Swaps in a minibinder against the ParE toxin

The target was the ParE toxin of the parDE type II toxin-antitoxin system from Cytophagales.

Target sequence: MDFNFELRYNPHIYLDIQKAVDFYTEETKSDQLGRRFIQHVEITLSKLNQAALNYQVRFDDVRMIPVPSFPFLVHYRVSEETNTVFVEAIFHVRENPETWQTRLKK

Starting minibinder: MDEELRRQYLELAKKRAEEAKKLPPGQRRRFERLLEAARRAYEAGDEQRLINARFKAEMFRLRVIPLRQ

In silico complex, binder last:
Amino acid sequence: MDFNFELRYNPHIYLDIQKAVDFYTEETKSDQLGRRFIQHVEITLSKLNQAALNYQVRFDDVRMIPVPSFPFLVHYRVSEETNTVFVEAIFHVRENPETWQTRLKK
Amino acid sequence: MDEELRRQYLELAKKRAEEAKKLPPGQRRRFERLLEAARRAYEAGDEQRLINARFKAEMFRLRVIPLRQ
Repeated sequence: MDFNFELRYNPHIYLDIQKAVDFYTEETKSDQLGRRFIQHVEITLSKLNQAALNYQVRFDDVRMIPVPSFPFLVHYRVSEETNTVFVEAIFHVRENPETWQTRLKK
Repeated sequence: MDEELRRQYLELAKKRAEEAKKLPPGQRRRFERLLEAARRAYEAGDEQRLINARFKAEMFRLRVIPLRQ
């Protein structure tokens, strides 16, 4: 039986996405790469509906799934009790661990 | 309702409504429906519904308002 997890989002996560889109738009002087980033983020989020448990816990109870073709990781938590994925942040793979660990601590 | 969530909503609601007015009619209607869903969730005091509705609105905004042209 396949599970479909309900996704709930950190209320500030859209800023992570906007930051990356702004970076790609400024670097390339075009919105094309930012649009592809958004598409790949949406694909990644759709995978979490069914595959959230396929990725190991890395820090505390946080798991990470890569955004295909981009050097970014979606950071999330899972509640199996409520069948919910809490999408917490999207950070570049080279982001300082102290920075994202501090943001994700509760 | 969490105070920072309330402040975030109130800060952005007017800005996003103004941005919607600049879209072509089909996109404008779609964006306004997403913003209306967020407004209804805010008025109901439903935090999770508000967060999710706002996320959907922001993702739509990023797809249609990356203004290059």

All structures and binding changes described here were computed from modelled interfaces, and none was measured.

The first variant, p.Phe55Trp/p.Glu58Asp/p.Arg63Glu, was predicted to be strongly deleterious. All three positions lay in the binder's third helix, where Phe55 had filled a hydrophobic patch of target Tyr9, Ile13, Ile17 and Leu45, Glu58 had touched target Tyr14, and Arg63 had formed a salt bridge with target Glu42. The variant could not be placed reliably, though crowding by tryptophan and repulsion between glutamates were plausible causes. The starting design remained the template.

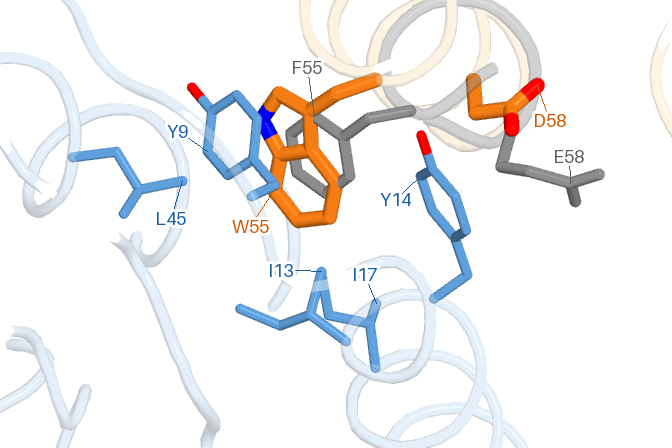
The p.Phe55Trp/p.Glu58Asp swaps near target Tyr9, Tyr14 and Ile17, with old side chains gray, new ones orange and target residues blue. Each close-up shows one of several predicted models, with close polar atoms joined by dashes; some don't hold up in repeat predictions, and the text doesn't count them.

With p.Arg63Ser/p.Leu67Phe, predicted binding was stronger. Ser63 gave up the salt bridge but touched target Ile38 and made a backbone hydrogen bond to target Arg35. In the binder's tail, where leucine had found no lasting partner, Phe67 lay against target Thr25 and Lys29, and binder Glu4 gained a hydrogen bond to target His12. Anchoring the tail may have helped, though neither swap was tested alone. This variant became the template.

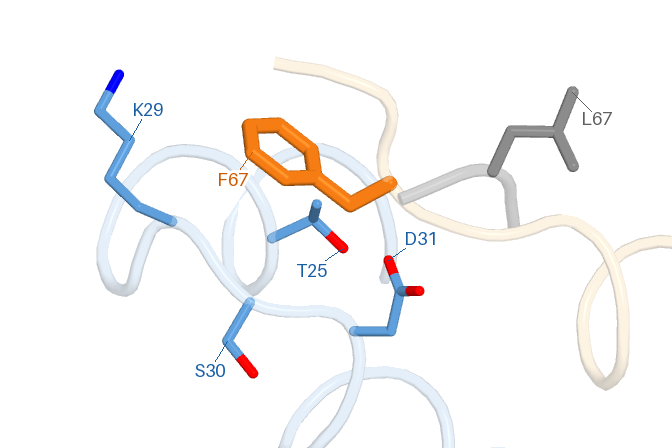
The p.Leu67Phe swap beside target Thr25, Lys29, Ser30 and Asp31.

Predicted affinity decreased sharply for p.Glu4Lys/p.Leu5Gln/p.Phe55Met/p.Glu58Gln. In the binder's first helix, Glu4 had bonded to target His12 and Leu5 had grazed target Pro11, while the other swaps altered the contacts with the hydrophobic patch and target Tyr14. No dependable complex emerged to show which change mattered.

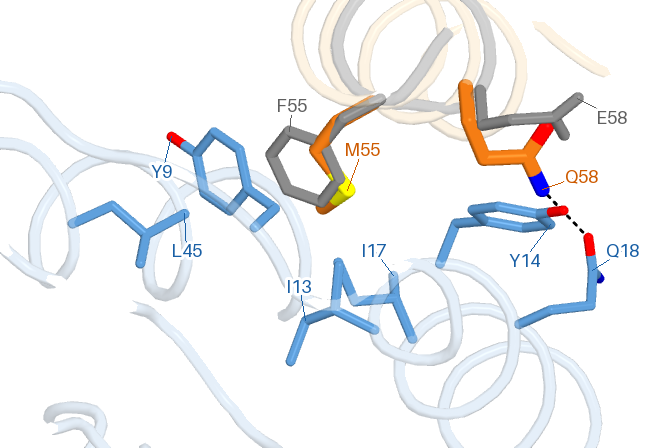
The p.Phe55Met/p.Glu58Gln swaps with target Tyr9, Ile13, Tyr14 and Ile17.

The pair p.Asn52Asp/p.Glu58Gln gave weaker predicted binding. Asp52, in the third helix, kept asparagine's contact with target Tyr9 and added a hydrogen bond to its backbone and a salt bridge to target Arg8. Gln58 simply touched target Tyr14, as glutamate had. However, binder Glu4 lost target His12 and binder Gln8 lost its bond to the Pro11 backbone, which may have offset the gains. The template was kept.

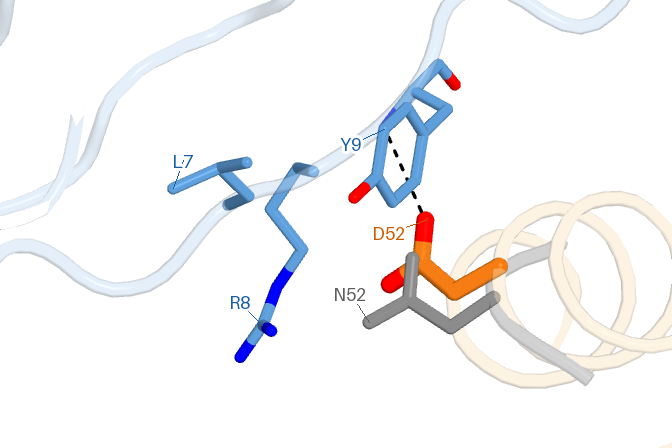
The p.Asn52Asp swap beside target Leu7, Arg8 and Tyr9.

The variant p.Phe55Val/p.Glu58Gln was predicted to be neutral. Valine retained target Tyr9 and Ile13 but no longer reached Ile17 or Leu45. Gln58 now touched target Ile17 and hydrogen-bonded to Gln18 and the Tyr14 backbone, suggesting that a smaller neighbour let it settle closer. Binder Gln48 and Asn52 bonded to the target Tyr9 backbone, while Glu4 and Gln8 lost the same contacts as before. The trade appeared even, and the template stayed.

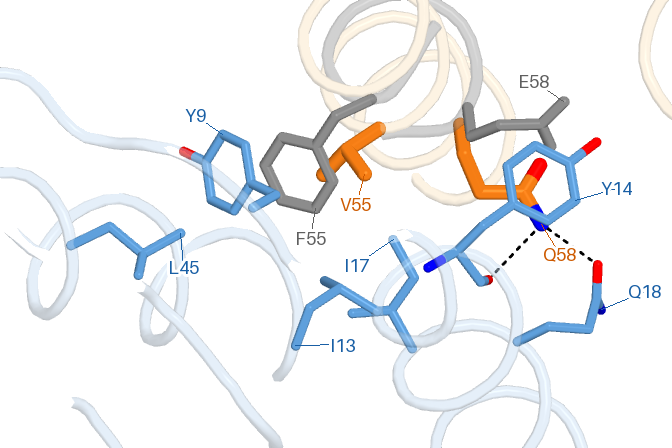
The p.Phe55Val/p.Glu58Gln swaps among target Tyr9, Ile13, Tyr14, Ile17 and Gln18.

For p.Leu5Tyr/p.Gln48His/p.Arg61Lys/p.Phe67Tyr, predicted binding was much weaker. Binder Leu5 had been marginal, but Gln48 had rested against target Arg8, Arg61 had bonded to target Gln18, and Phe67 had covered target Thr25 and Lys29. With no trustworthy placement, the loss could not be traced to any one site.

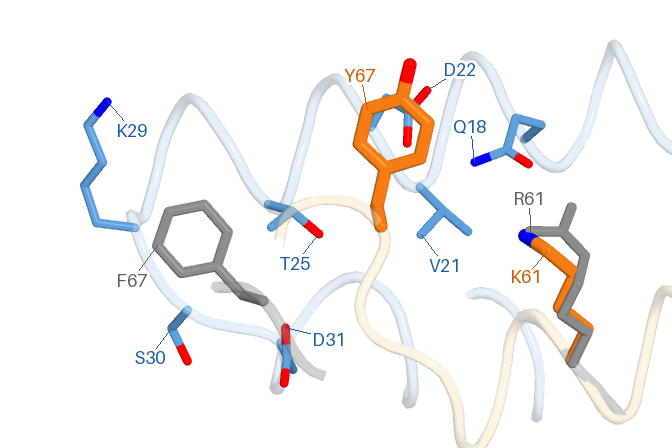
The p.Phe67Tyr/p.Arg61Lys swaps, laid onto the earlier design's pose, near target Gln18, Thr25 and Lys29.

The combination p.Phe55Met/p.Leu62Val/p.Ile65Arg brought a large decrease in predicted affinity, and its binding mode was unresolved. Besides losing the Phe55 ring, it shortened binder Leu62, which had spanned target Ile17, Gln18 and Ile38. It also put a positive charge in the tail, where Ile65 had brushed target Asp31 and Arg35. Poorer hydrophobic filling was one possible explanation.

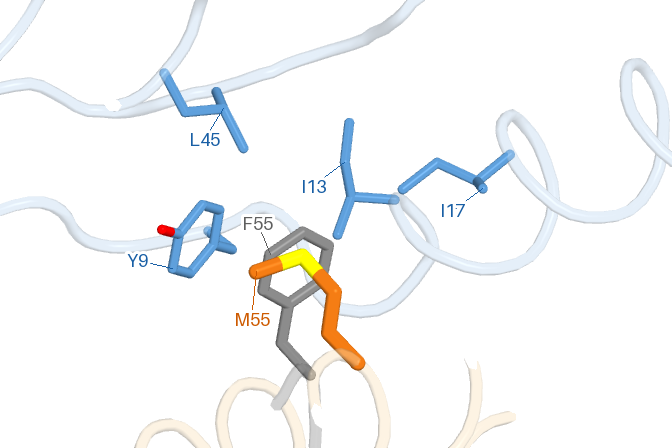
The p.Phe55Met swap facing target Tyr9, Ile13, Ile17 and Leu45.

Next, p.Arg16Tyr/p.Glu58Gln/p.Ser63Arg was predicted to be highly deleterious. Arg63 restored the salt bridge to target Glu42 and kept serine's contacts. Tyr16, in the first helix, only skimmed target Tyr14, as arginine had, and Gln58 touched that ring without forming a hydrogen bond. Binder Glu4 and Gln8 again lost contacts, but they had also done so in the neutral variant, so the size of the drop went unexplained.

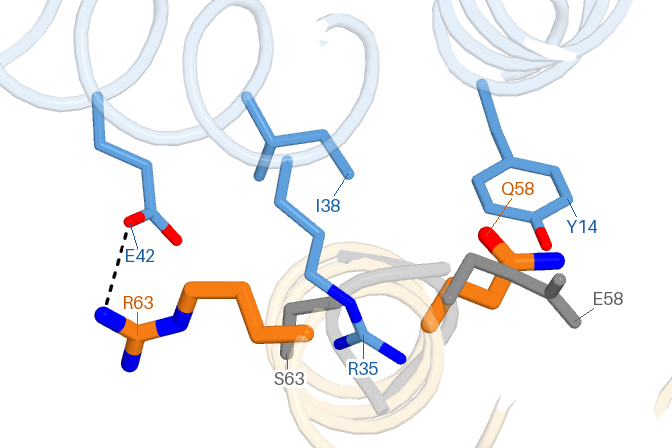
The p.Ser63Arg/p.Glu58Gln swaps with target Tyr14, Arg35, Ile38 and Glu42.

Predicted affinity increased with p.Phe55Val/p.Glu58Gln/p.Ser63Arg. Val55 touched target Tyr9, Ile13 and Tyr14, Gln58 bonded to the Tyr14 backbone, and Arg63 paired with target Glu42. Binder Gln48 and Asn52 gripped the Tyr9 backbone and Arg54 met Tyr14, although Glu4 and Gln8 again lost contacts. Only Arg63 distinguished this from the neutral variant, so it earned the credit in this setting, probably through its salt bridge. All three swaps entered the template.

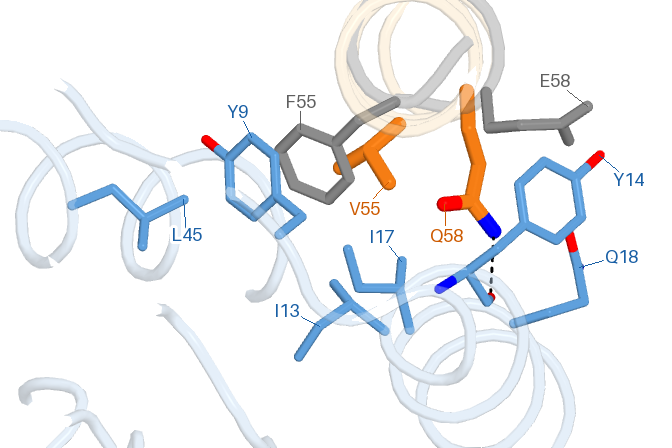
The p.Phe55Val/p.Glu58Gln swaps against target Tyr9, Ile13, Tyr14 and Ile17.

Predicted binding became far weaker with p.Arg54Ile/p.Val55Thr/p.Phe67Ala. Binder Arg54 and Val55 had both touched target Tyr14, and Phe67 had lain along target Thr25, Lys29, Ser30 and Asp31. The complex was too uncertain to read, but threonine would bring a hydroxyl to a hydrophobic patch, and alanine would offer the tail little surface.

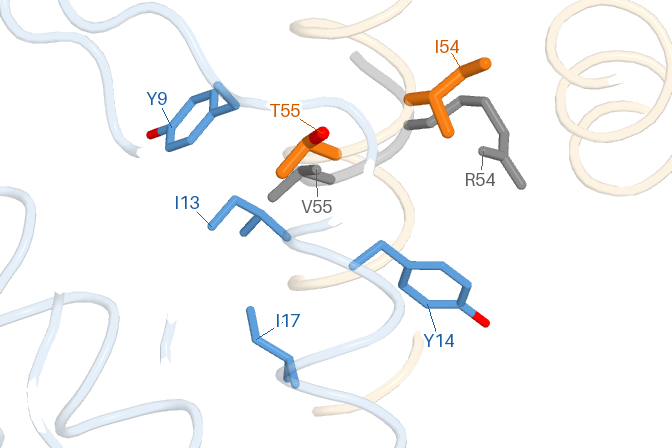
The p.Val55Thr/p.Arg54Ile swaps near target Tyr9, Ile13 and Tyr14.

The swaps p.Leu12Trp/p.Asn52Thr/p.Arg63Asn/p.Val64Met were together predicted to be very deleterious, leaving no credible arrangement. Binder Leu12 and Val64 had been peripheral, near target Tyr14 and Arg35 respectively. Asn52, though, had bonded to the backbone of target Leu7 and Tyr9, and Arg63 had paired with Glu42. Disturbing both polar anchors may have been costly.

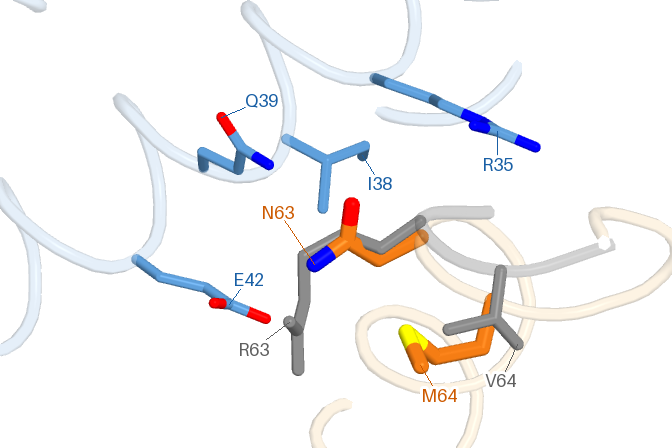
The p.Arg63Asn/p.Val64Met swaps beside target Arg35, Ile38 and Glu42.

With p.Leu12Val/p.Ile51Asn, predicted affinity decreased. Val12 stayed at the fringe of target Tyr14, much like leucine. In the third helix, Ile51 had touched both target Tyr9 and Pro11, whereas asparagine kept only Pro11, and binder Gln48 lost its bond to the Tyr9 backbone. A polar group probably suited these two rings poorly, although the swap was not isolated. The template was unchanged.

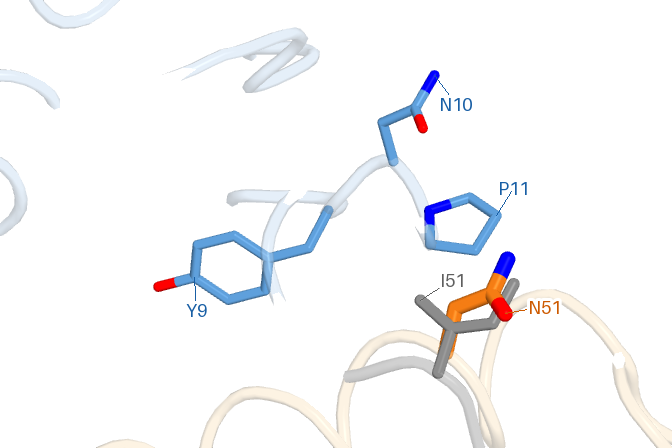
The p.Ile51Asn swap next to target Tyr9, Asn10 and Pro11.

The variant p.Met59Tyr/p.Leu62Arg showed a steep fall in predicted affinity. Binder Met59 had reached among target Ile17, Ile38, Glu42 and Leu45, and Leu62 had sat against Val21 and Ile38. No reliable structure resulted, but a rigid ring and a charged group seemed poor replacements on this largely aliphatic surface between two target helices.

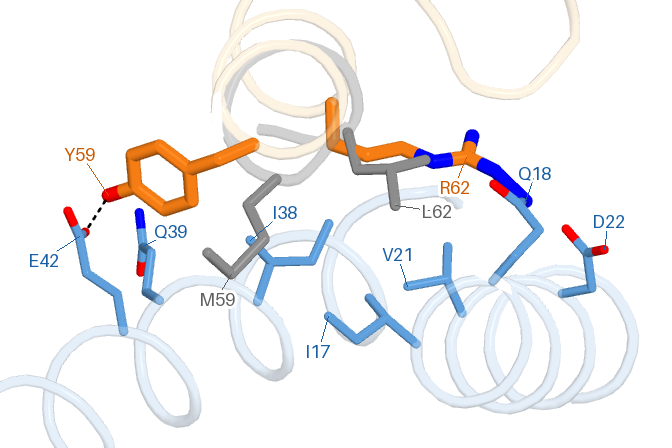
The p.Met59Tyr/p.Leu62Arg swaps among target Ile17, Val21, Ile38 and Glu42.

Much weaker binding was predicted for p.Ile51Glu/p.Met59Gln/p.Arg63Lys/p.Phe67Tyr, which could not be positioned with confidence. It made the binder's hydrophobic contacts with target Tyr9 and Pro11, and with Ile17, Ile38 and Leu45, more polar. It also shortened the partner of target Glu42 and added a hydroxyl in the tail. The cost of burying polar groups may have contributed.

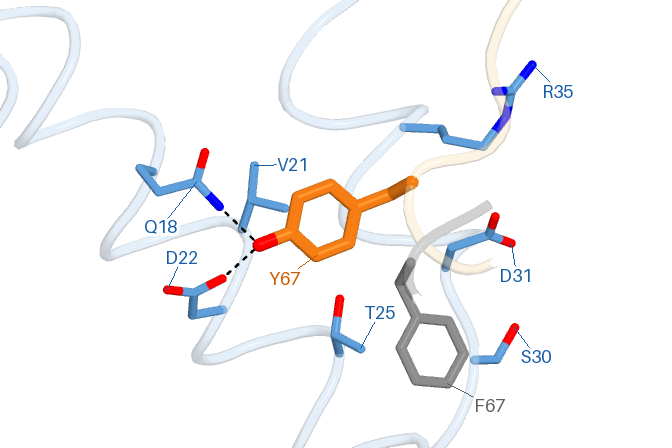
The p.Phe67Tyr swap near target Thr25, Ser30 and Asp31.

The variant p.Leu12Ala/p.Asn52Asp/p.Phe67Val/p.Gln69Ile was predicted to be beneficial. Ala12 lost only a faint contact, and Asp52 formed a salt bridge with target Arg8 while still bonding to the Tyr9 backbone. Val67 covered less than phenylalanine but kept its backbone bond to target Asp31, and Ile69 took over Lys29 and Ser30, where glutamine had made no lasting contact. Binder Arg61 also bonded to target Tyr14. Since Asp52 had appeared in a weaker variant too, the gain could be assigned only to the set, which became the template.

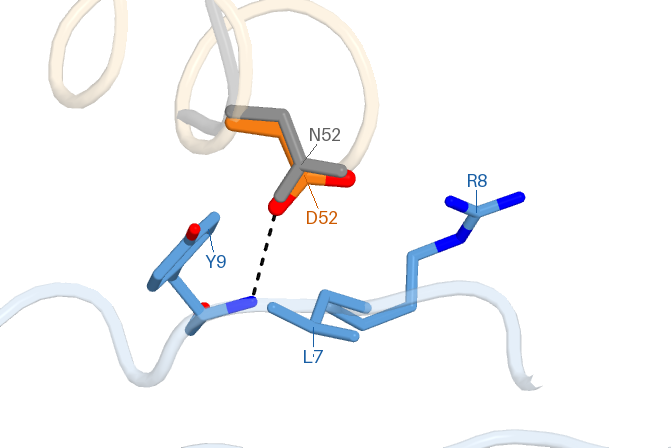
The p.Asn52Asp swap facing target Leu7, Arg8 and Tyr9.

For p.Gln58Thr/p.Arg63Lys, predicted affinity decreased greatly. Lys63 still paired with target Glu42, but Thr58 lost glutamine's contact with target Ile17 and its bond to the Tyr14 backbone, and scarcely reached that residue. The binder shifted, and its Arg54, Val55 and Arg61 all let go of Tyr14. This pointed to the shorter side chain at 58, without clearing the lysine.

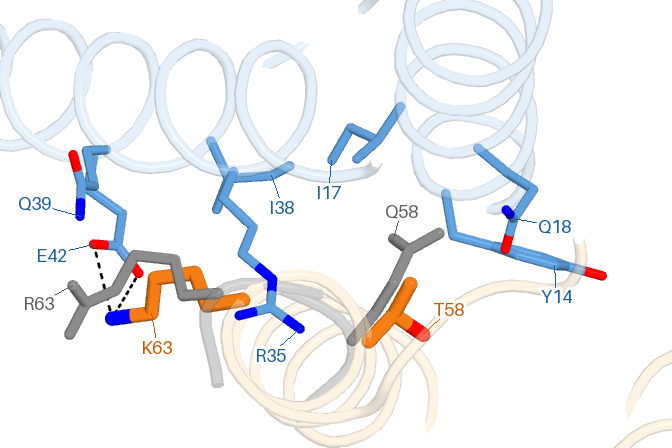
The p.Arg63Lys/p.Gln58Thr swaps with target Tyr14, Ile17 and Glu42.

The set p.Asp52Asn/p.Val55Phe/p.Gln58Glu/p.Val67Leu was predicted to be markedly deleterious. These were all starting residues, and Phe55 regained target Ile17 and Leu45. Yet Asn52 lost the bonds to target Arg8 and the Tyr9 backbone, Glu58 lost the bond to the Tyr14 backbone, and Leu67 left target Asp31 for Val21 and Thr25. Extra hydrophobic contact apparently did not repay the lost polar anchors.

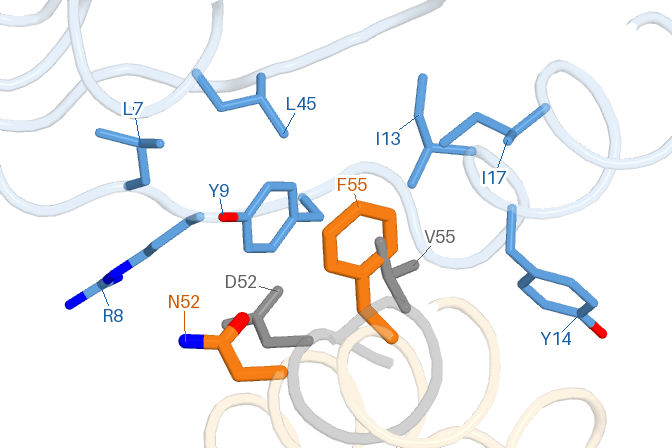
The p.Val55Phe/p.Asp52Asn swaps near target Arg8, Tyr9, Ile17 and Leu45.

Predicted binding was far weaker for p.Asp52His/p.Leu62Ile/p.Arg63Tyr. The swaps removed the binder's charged partners for both target Arg8 and Glu42, and changed the branching of the side chain against Val21 and Ile38. Losing both salt bridges was a reasonable suspect, but there was no convincing complex in which to check.

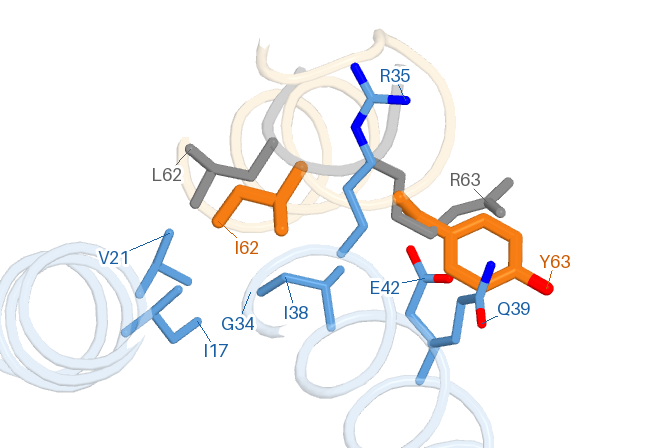
The p.Arg63Tyr/p.Leu62Ile swaps, laid onto the earlier design's pose, near target Val21, Ile38 and Glu42.

With p.Ile51Val/p.Asp52Glu/p.Gln58His/p.Ile65Lys, predicted affinity dropped substantially. Val51 kept target Tyr9 and Pro11, His58 kept the bond to the Tyr14 backbone and added one to Gln18, and Lys65 remained peripheral. The longer Glu52, however, lost its bonds to target Arg8 and Tyr9 and approached the like-charged Glu6, making it the likeliest culprit. Binder Gln48 also lost its bond to Tyr9, and Val55 and Arg61 lost Tyr14.

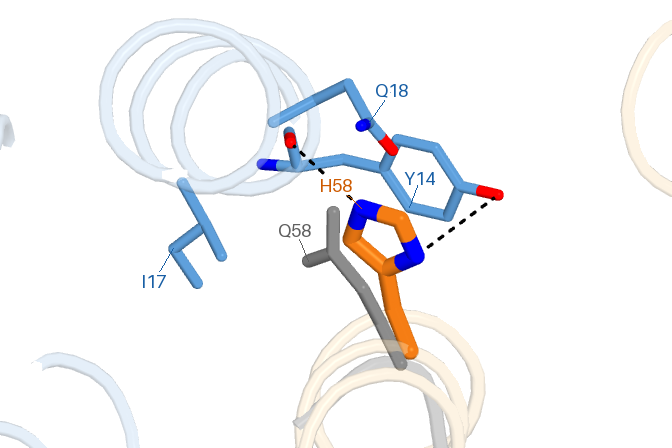
The p.Gln58His swap beside target Tyr14, Ile17 and Gln18.

The best design was therefore the last template, which differed from the start by p.Leu12Ala/p.Asn52Asp/p.Phe55Val/p.Glu58Gln/p.Phe67Val/p.Gln69Ile. Its interface was modelled with confidence, and its predicted binding was much stronger than that of the starting design.

Final minibinder: MDEELRRQYLEAAKKRAEEAKKLPPGQRRRFERLLEAARRAYEAGDEQRLIDARVKAQMFRLRVIPVRI

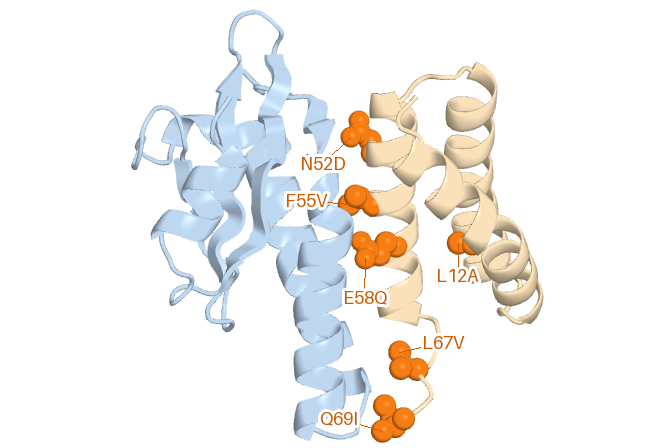
The whole final complex, with the target pale blue, the binder pale orange and side chains that differ from the start as orange spheres.

Overall, the predictions favored a third helix with a hydrophobic centre and polar anchors at its ends. At one end, binder Gln48 and a short acidic Asp52 held target Arg8 and the Tyr9 backbone, and at the other Arg63 paired with target Glu42. Between them, aliphatic side chains suited positions 51, 55, 59 and 62, covering target Tyr9, Pro11, Ile13, Ile17, Val21, Ile38 and Leu45. A small Val55 worked together with Gln58, whose amide could donate a hydrogen bond to the target Tyr14 backbone, while binder Arg54 and Arg61 also engaged that tyrosine. In the tail, hydrophobic residues at 67 and 69 were favored along target Lys29 to Asp31.

The predictions argued against polar or charged groups at the hydrophobic positions, a short side chain at 58, a longer acid at 52 and an acid facing target Glu42. Because every variant carried several swaps, most of these preferences remained inferences, and they depended on context: Asp52, Gln58 and Arg63 each appeared in variants with both stronger and weaker predicted binding.